Redesigning a minibinder for a Flavobacteriaceae C-type lectin domain-containing protein

The starting design is a helical minibinder of 92 residues that rests its third and fourth helices against the target, a C-type lectin domain-containing protein from Flavobacteriaceae. Every structure and outcome here is computed by a model, with nothing measured in a lab.

Target sequence: MRQQLLLIVLLISSLTFSQNFKLTQPNILKLKKQNSTEVESEIIYHYLTNNYKTTSKKYDIKYYEWDKSKICAYSQKFKNGIQYAVSKCKESGGIMINLEIPKIKRVELMKWIENIYEVDKAEEEQYIWKENNSKFEPKEQIPGCYYKIIEKEKKTQIELYCGC

Starting design: MSEEERRRVAREAFEKLREFKKRYDGKSEESKREAREFFREFREDVELFMGDPEAREKILKHIDFLIKNPTKRHVKDFFPVMFNMKDRYTKR

Predicted starting complex, target first:
């Protein structure tokens, strides 16, 4: 009886000890619908608001050079230590996103990136993993969206650049 | 061309781009032909309303790429590039 209780406690402890932050997989159909109707938002922000509560307001980072009353870059925090930052400040357009999350296994993050990519995937499109699975990019260097993984000691950062 | 005329060209071009985004599906050869025709016309509008030569050249090169390669993904990747600039060219 005491050995059975000890075994149960060890099993429970093993389960709880192995629990790590897990990045919820995107609901691709929902994101497709949101992306088709909301011209000025982007897929990662929709994903975050669908799956995580905000824990801060939007914090202004930069204003447009041509209109200093208008914000072109901001950041916002979400539950579970997630931090989102976006910049639309370039004169030639485009968007840069930095998503910082707690550290997760590279393989899980790669799957998440591929699922985010699937929201807008075209049938003839080919993206591949490059540079030791740190970049997810079009096979050929073309205008479009480019994903980069940056792993830090305790956090992981995803950079997304879409533009020329 | 006056600043006011340039803003009018830009507003009309962005409205056409927004309507094109709503109807474009990228699934058929007809849809791709329509995208090429749209971007040829949109290219002319960009030449008129974008005053900054460096930014204009980057956008025109991107449009030229789309005309040659009008896949669903390539076309959809262009929308945020342009719409992030909308207020710069359409408002005072």
């Amino acid at each position: 009886m005491r050995q059975q209780l000890l075994l149960i406690v060890l099993l429970i402890s093993s389960l709880t000890f192995s629990q790590n932050f897990k990045l919820t997989q995107p609901n691709i159909l929902k994101l497709k619908k949101q992306n088709s109707t909301e011209v000025e938002s982007e897929i990662i922000y929709h994903y975050l608001t669908n799956n995580y509560k905000t824990t801060s307001k939007k914090y202004d980072i930069k204003y447009y050079e041509w209109d200093k009353s208008k914000i072109c870059a901001y950041s916002q925090k979400f539950k579970n230590g997630i931090q989102y930052a976006v910049s639309k400040c370039k004169e030639s357009g485009g968007i840069m996103i930095n998503l910082e999350i707690p550290k997760i296994k590279r393989v899980e993050l790669m799957k998440w990136i591929e699922n985010i990519y699937e929201v807008d995937k075209a049938e003839e499109e080919q993206y591949i993993w490059k540079e030791n699975n740190s970049k997810f990019e079009p096979k050929e260097q073309i205008p479009g969206c480019y994903y980069k993984i940056i792993e830090k000691e305790k956090k992981t950062q995803i950079e997304l650049y879409c533009g020329c | 061309m006056s600043e006011e005329e340039r803003r009018r060209v830009a507003r009309e071009a962005f409205e056409k781009l927004r309507e094109f985004k709503k109807r474009y599906d990228g699934k058929s050869e007809e849809s791709k032909r329509e995208a090429r025709e749209f971007f040829r016309e949109f290219r002319e509008d960009v030449e008129l309303f974008m005053g900054d030569p460096e930014a204009r050249e980057k956008i025109l090169k991107h449009i030229d790429f789309l005309i040659k390669n009008p896949t669903k993904r390539h076309v959809k990747d262009f929308f945020p590039v342009m719409f992030n600039m909308k207020d710069r060219y359409t408002k005072r």

Helix 3 lies against target Ser92, Ile142 and Pro143. Helix 4 covers target Gly93, Gly144 and Gly163 and forms salt bridges with target Lys70, Glu91, Asp120 and Glu125. Each round mutates the parent sequence, meaning the best binder design so far.

Problem: What happens with tyrosine in place of Ile59 in helix 3, plus tyrosine in place of His74 and glutamate in place of Pro80 in helix 4?

Solution: The design is predicted to bind far more tightly and becomes the parent sequence. Proline had no stable contact, whereas Glu80 hydrogen bonds to the backbone of target Glu40 and Ser41 and to the Ser41 side chain. A carboxylate suits such amide and hydroxyl donors. Binder Tyr59 packs against target Cys164, and Tyr74 extends its position's reach to target Gln126, Tyr127 and Glu140. The binder also shifts, so no single mutation can claim the gain.

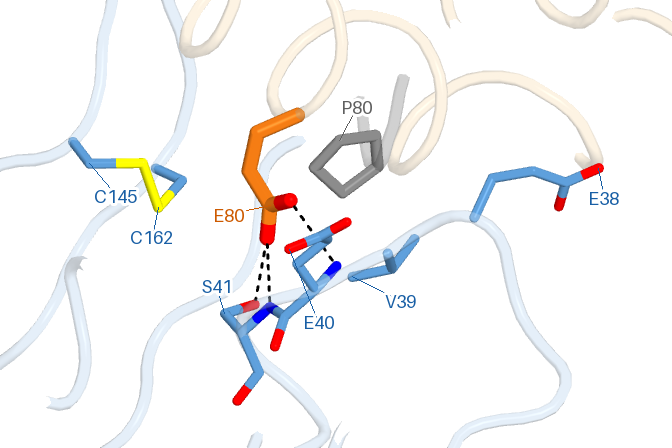
Glutamate (orange) in place of Pro80 (gray), with target residues including Glu40 and Ser41 in blue. In every panel, a dashed line is a polar contact in that particular model; only those that persist from model to model count as bonds in the text.

Problem: How does helix 4 take histidine in place of Lys72, threonine in place of Asn84 and isoleucine in place of Arg88?

Solution: Predicted binding is about the same, and the parent sequence stays. Thr84 keeps asparagine's packing against target Val39, Gly94 and Ile95. His72 adds a hydrogen bond to target Asp120 and Ile88 reaches target Trp66, without net benefit.

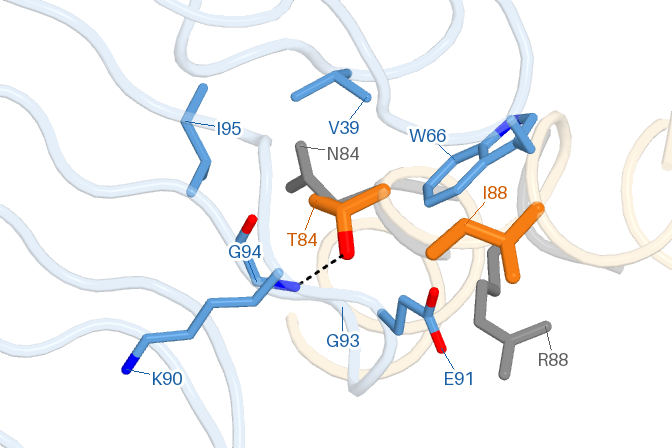
Threonine in place of Asn84 and isoleucine in place of Arg88, with target Trp66, Glu91 and Gly94.

Problem: What about phenylalanine in place of Tyr59, glutamate in place of Asp77 in helix 4 and proline in place of Lys91 in the tail?

Solution: This variant is predicted to bind more weakly and is dropped. Phe59 and Glu77 preserve the earlier contacts, but binder Arg92 loses target Trp66 and its salt bridge to target Glu91. Proline may redirect the tail.

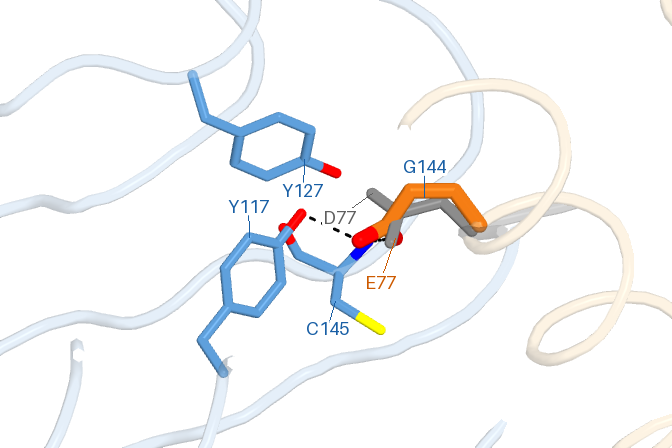
Glutamate in place of Asp77, with target Tyr117, Tyr127 and Cys145.

Problem: What follows from histidine in place of Lys72, asparagine in place of Phe83 in helix 4 and leucine in place of the terminal Arg92?

Solution: By the model, this design is far less likely to bind. It cannot be placed reliably on the target. In the parent sequence, Phe83 lies against target Glu38 and Arg92 pairs with target Glu91, so losing either could matter.

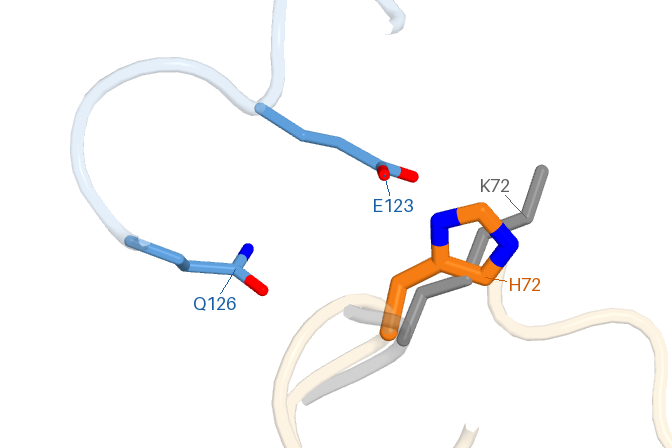
Histidine in place of Lys72, overlaid on the parent's pose near target Glu123 and Gln126.

Problem: How about glutamate in place of Arg18 in helix 1, with phenylalanine in place of both Val81 and Asn84 in helix 4?

Solution: Binding becomes far less likely, by the model, and no dependable arrangement emerges. Arg18 paired with target Glu38, which glutamate could repel. Val81 and Asn84 sat close against target glycines, where two rings may be hard to fit.

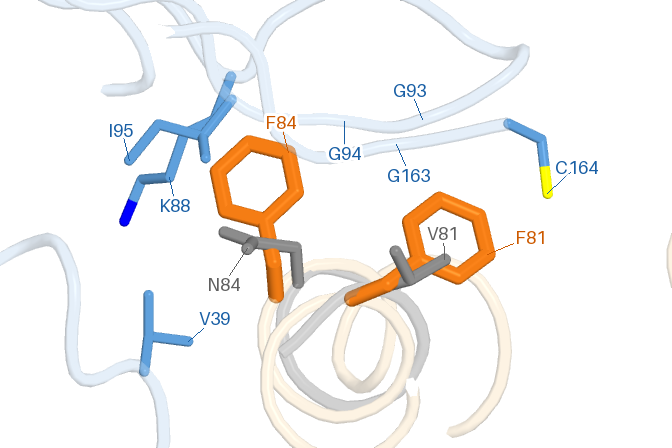
Phenylalanine in place of Val81 and Asn84, overlaid on the parent's pose near target Gly94, Ile95 and Gly163.

Problem: What do phenylalanine in place of Glu80 and leucine in place of Arg88 do?

Solution: The variant is predicted to bind far more weakly. The binder shifts, and Phe80 touches target Ile95 and Cys162 but cannot reproduce the hydrogen bonds to target Glu40 and Ser41. That loss is the likelier cause, since Leu88 still meets target Glu91.

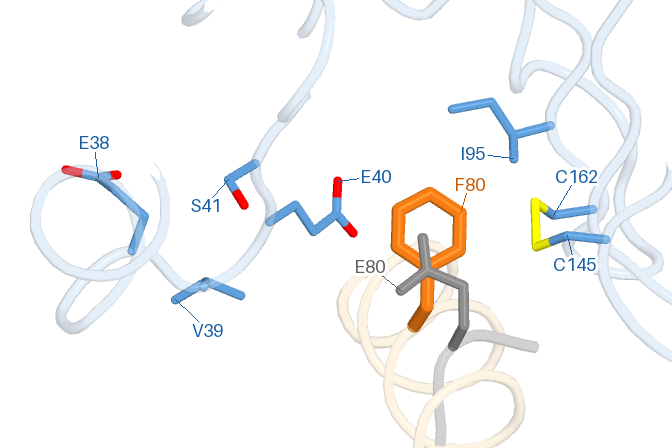
Phenylalanine in place of Glu80, with target Glu40, Ser41, Ile95 and Cys162.

Problem: What comes of tyrosine in place of Phe65 in helix 3, with phenylalanine in place of Asn84 and valine in place of Met85 in helix 4?

Solution: Weaker binding is predicted. Tyr65 gains a hydrogen bond to target Glu140, but the shorter Val85 loses target Ser92, and binder Asp77 and Glu80 both lose packing against target Cys145. Helix 4 may sit less snugly.

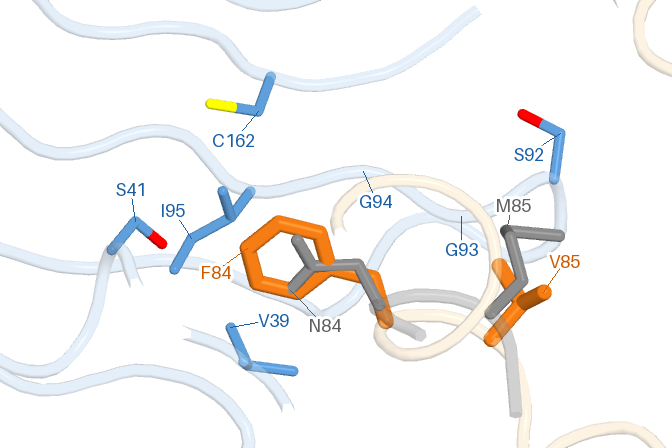
Phenylalanine in place of Asn84 and valine in place of Met85, with target Val39, Ser92 and Gly93.

Problem: What if helix 4 carries valine in place of Glu80 and leucine in place of Phe83?

Solution: The model finds this design far less likely to bind. Its placement is uncertain, but valine's side chain cannot hydrogen bond to target Glu40 and Ser41, which plausibly repeats the loss in round six.

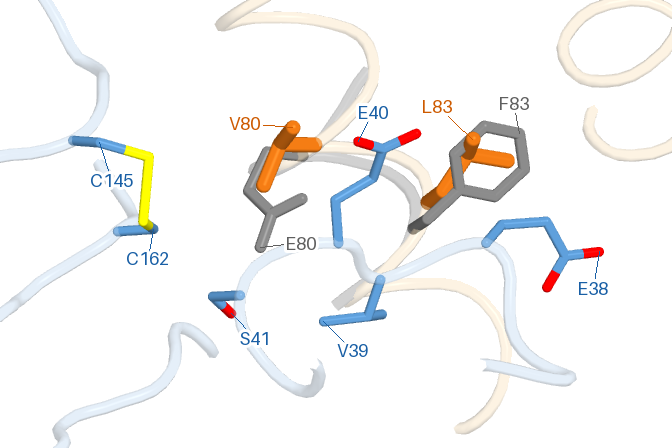
Valine in place of Glu80 and leucine in place of Phe83, overlaid on the parent's pose near target Glu38, Glu40 and Ser41.

Problem: How do histidine in place of Lys72 and aspartate in place of Arg88 fare?

Solution: The result is predicted to bind more tightly, and both mutations enter the parent sequence. Lys72 only grazed target Glu123, whereas His72 hydrogen bonds to it. Asp88 stays against target Glu91 and adds hydrogen bonds to target Trp66 and the Ser92 backbone. These polar contacts may share the credit.

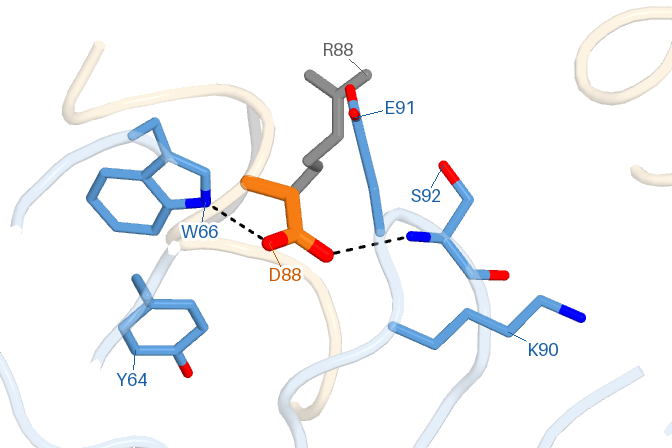
Aspartate in place of Arg88, with target Trp66, Glu91 and Ser92.

Problem: What about valine in place of Tyr59, leucine in place of Tyr74 and tyrosine in place of Phe83?

Solution: This design is predicted to bind more weakly and is set aside. Val59 loses a hydrogen bond to the target's Ser92 backbone and scarcely reaches its Cys164, while Leu74 loses target Ile142. Tyr83 still meets target Glu38, so the shorter side chains seem the likelier cost.

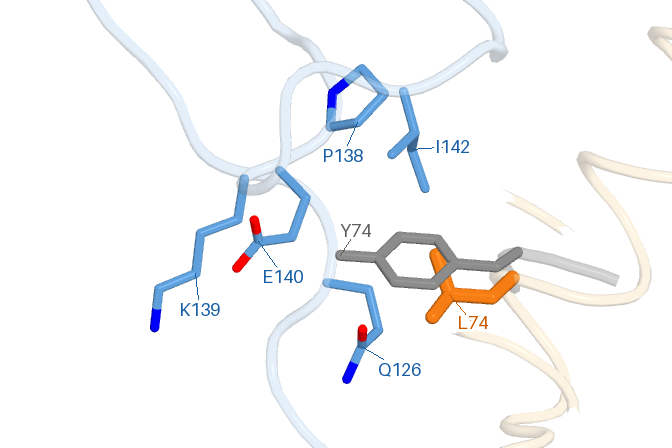
Leucine in place of Tyr74, with target Gln126, Glu140 and Ile142.

Problem: What happens in helix 4 with asparagine in place of Arg73, arginine in place of Glu80 and glutamine in place of Asp88?

Solution: Far weaker binding is predicted. Arg80, a hydrogen bond donor, bonds to the backbone of target Tyr117, giving up the bonds glutamate accepted from target Glu40 and Ser41. Asn73 loses target Gln126 and Tyr127, and Gln88 loses target Trp66, so all three may contribute.

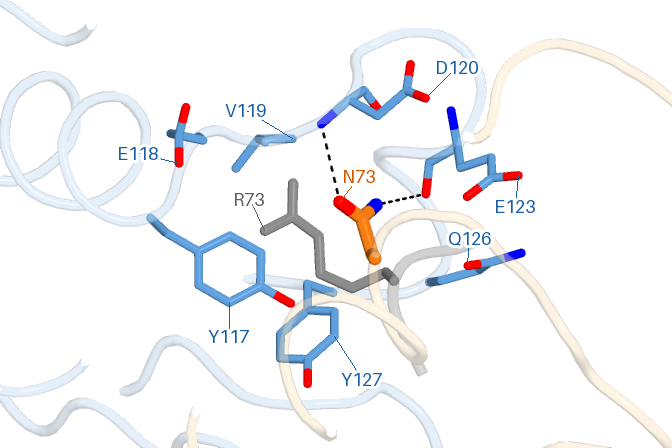
Asparagine in place of Arg73, with target Tyr117, Asp120 and Glu123.

Problem: What follows from arginine in place of Lys21 in helix 1, with isoleucine in place of Asp88 and alanine in place of Tyr89 in helix 4?

Solution: This variant is predicted to bind more tightly and takes over as the parent sequence. Arg21 keeps the salt bridge to target Glu40, and Ile88 stays against target Glu91, yet all three positions lose hydrogen bonds. The contacts do not readily explain the gain, though removing a negative charge beside that Glu91 may help.

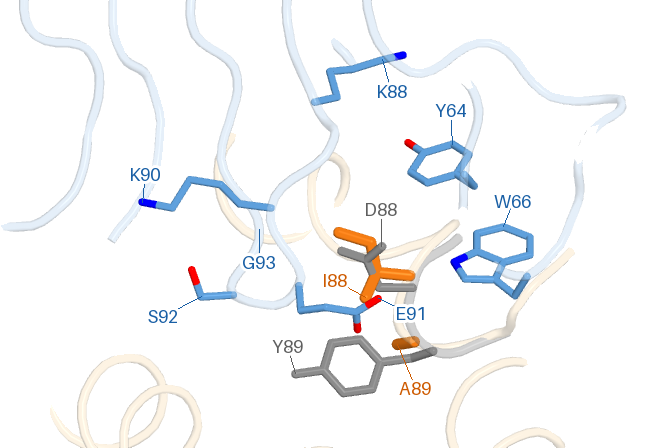
Isoleucine in place of Asp88 and alanine in place of Tyr89, with target Trp66, Glu91 and Ser92.

Problem: How does helix 4 take glutamate in place of Asp77, aspartate in place of Glu80 and proline in place of Asp87?

Solution: The design is far less likely to bind, by the model, and has no trustworthy pose. Asp80 may be too short to reach target Ser41, and proline may distort the helix where Asp87 met target Trp66.

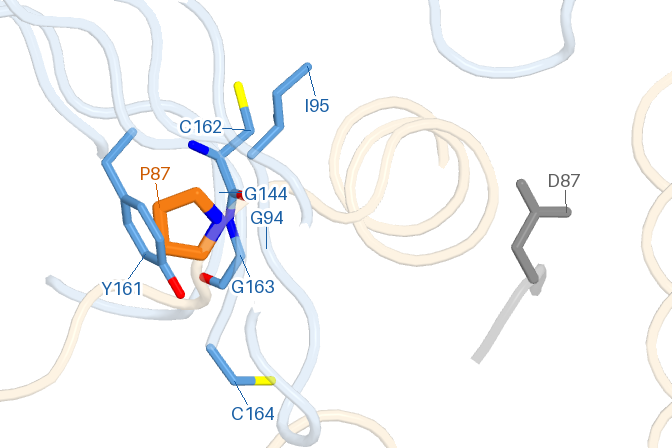
Proline in place of Asp87, overlaid on the parent's pose with target Gly94, Ile95 and Cys162.

Problem: What do phenylalanine in place of Lys58 in helix 3 and tyrosine in place of Met85 do?

Solution: With both, the binder is predicted to bind far more weakly. Phe58 rests on target Cys164, which lysine only brushed, but Tyr85 loses target Gly93, and binder Arg73 loses target Gln126. A rigid ring may fit position 85 less well than flexible methionine.

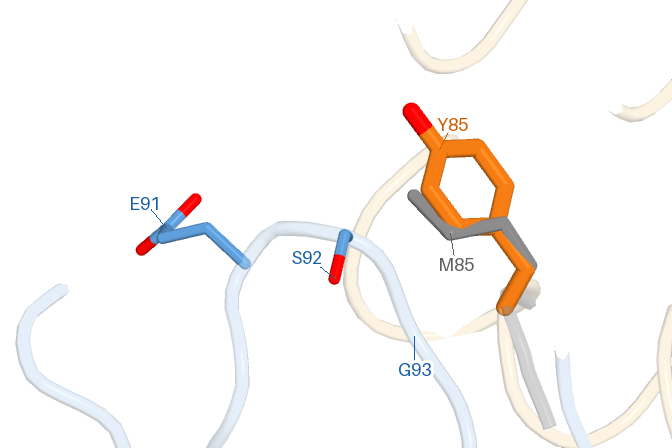
Tyrosine in place of Met85, with target Glu91, Ser92 and Gly93.

Problem: What comes of glutamate in place of Lys86 in helix 4 and arginine in place of Lys91?

Solution: Predicted binding is essentially unchanged, so the parent sequence stands. Glu86 turns a salt bridge with target Glu38 into a meeting of like charges, and Arg91 keeps target Trp66 but no longer pairs with target Glu91. These salt bridges appear to count for little.

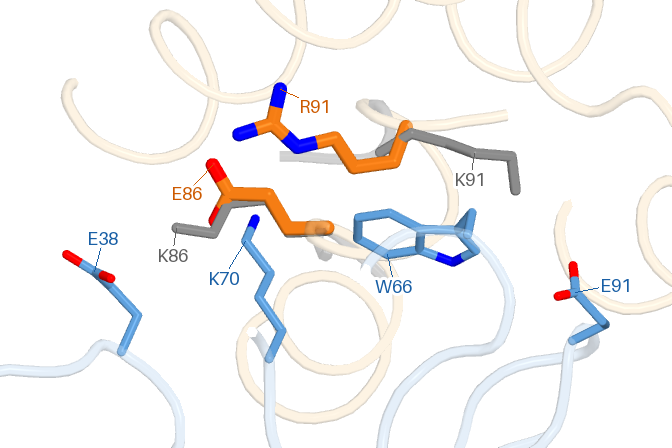
Arginine in place of Lys91 and glutamate in place of Lys86, with target Glu38, Trp66 and Glu91.

Problem: How about glycine in place of Ala55 in helix 3 and glutamate in place of Ile88?

Solution: The model predicts weaker binding. Gly55 loses target Ser92 and may loosen its helix. Glu88 hydrogen bonds to target Trp66, but returns a negative charge beside target Glu91. Since aspartate there was part of round nine's gain, charge alone is an uncertain explanation.

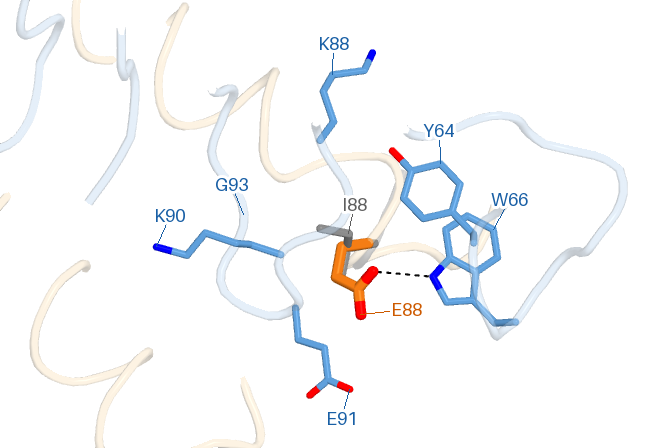
Glutamate in place of Ile88, with target Trp66 and Glu91.

Problem: What happens with serine in place of Asp77 and lysine in place of Asn84?

Solution: By the model, binding is far less likely, and the binder finds no convincing position. Serine may fall short of target Tyr117 and Tyr127, both hydrogen bonded by aspartate, while lysine would bring length and charge against target Val39 and Ile95.

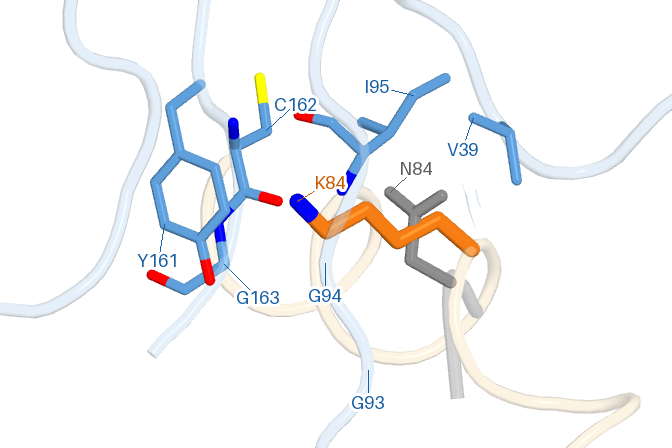
Lysine in place of Asn84, overlaid on the parent's pose near target Val39, Gly94 and Ile95.

The best design comes from round twelve and is predicted to bind far more tightly than the start. It carries Arg21, Tyr59, His72, Tyr74, Glu80, Ile88 and Ala89.

Final design: MSEEERRRVAREAFEKLREFRKRYDGKSEESKREAREFFREFREDVELFMGDPEAREKYLKHIDFLIKNPTHRYVKDFFEVMFNMKDIATKR

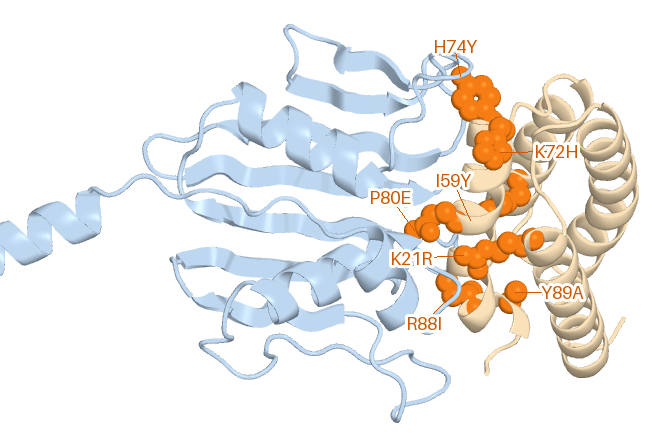
The final complex, with the target pale blue, the binder pale orange and side chains that differ from the start as orange spheres.

The predictions favor an interface built on binder helix 4, although no mutation is tested alone. The most consistent preference is glutamate at position 80, accepting hydrogen bonds from target Glu40 and Ser41. Around it, they favor Asp77 bridging target Tyr117 and Tyr127, a long Arg73 along the same tyrosines, and compact Val81 and Asn84 with flexible Met85 over the target's glycines. Tyrosines at binder positions 59 and 74 supply both packing and hydrogen bonds to the target backbone.

Binder positions 72, 86, 88 and 91 appear more tolerant, with uncharged isoleucine at 88 in the best combination. The predictions argue against replacing binder Glu80 or Asp77, shrinking the two tyrosines, putting rings at 81, 84 or 85 or lysine at 84, and introducing proline near the end of helix 4.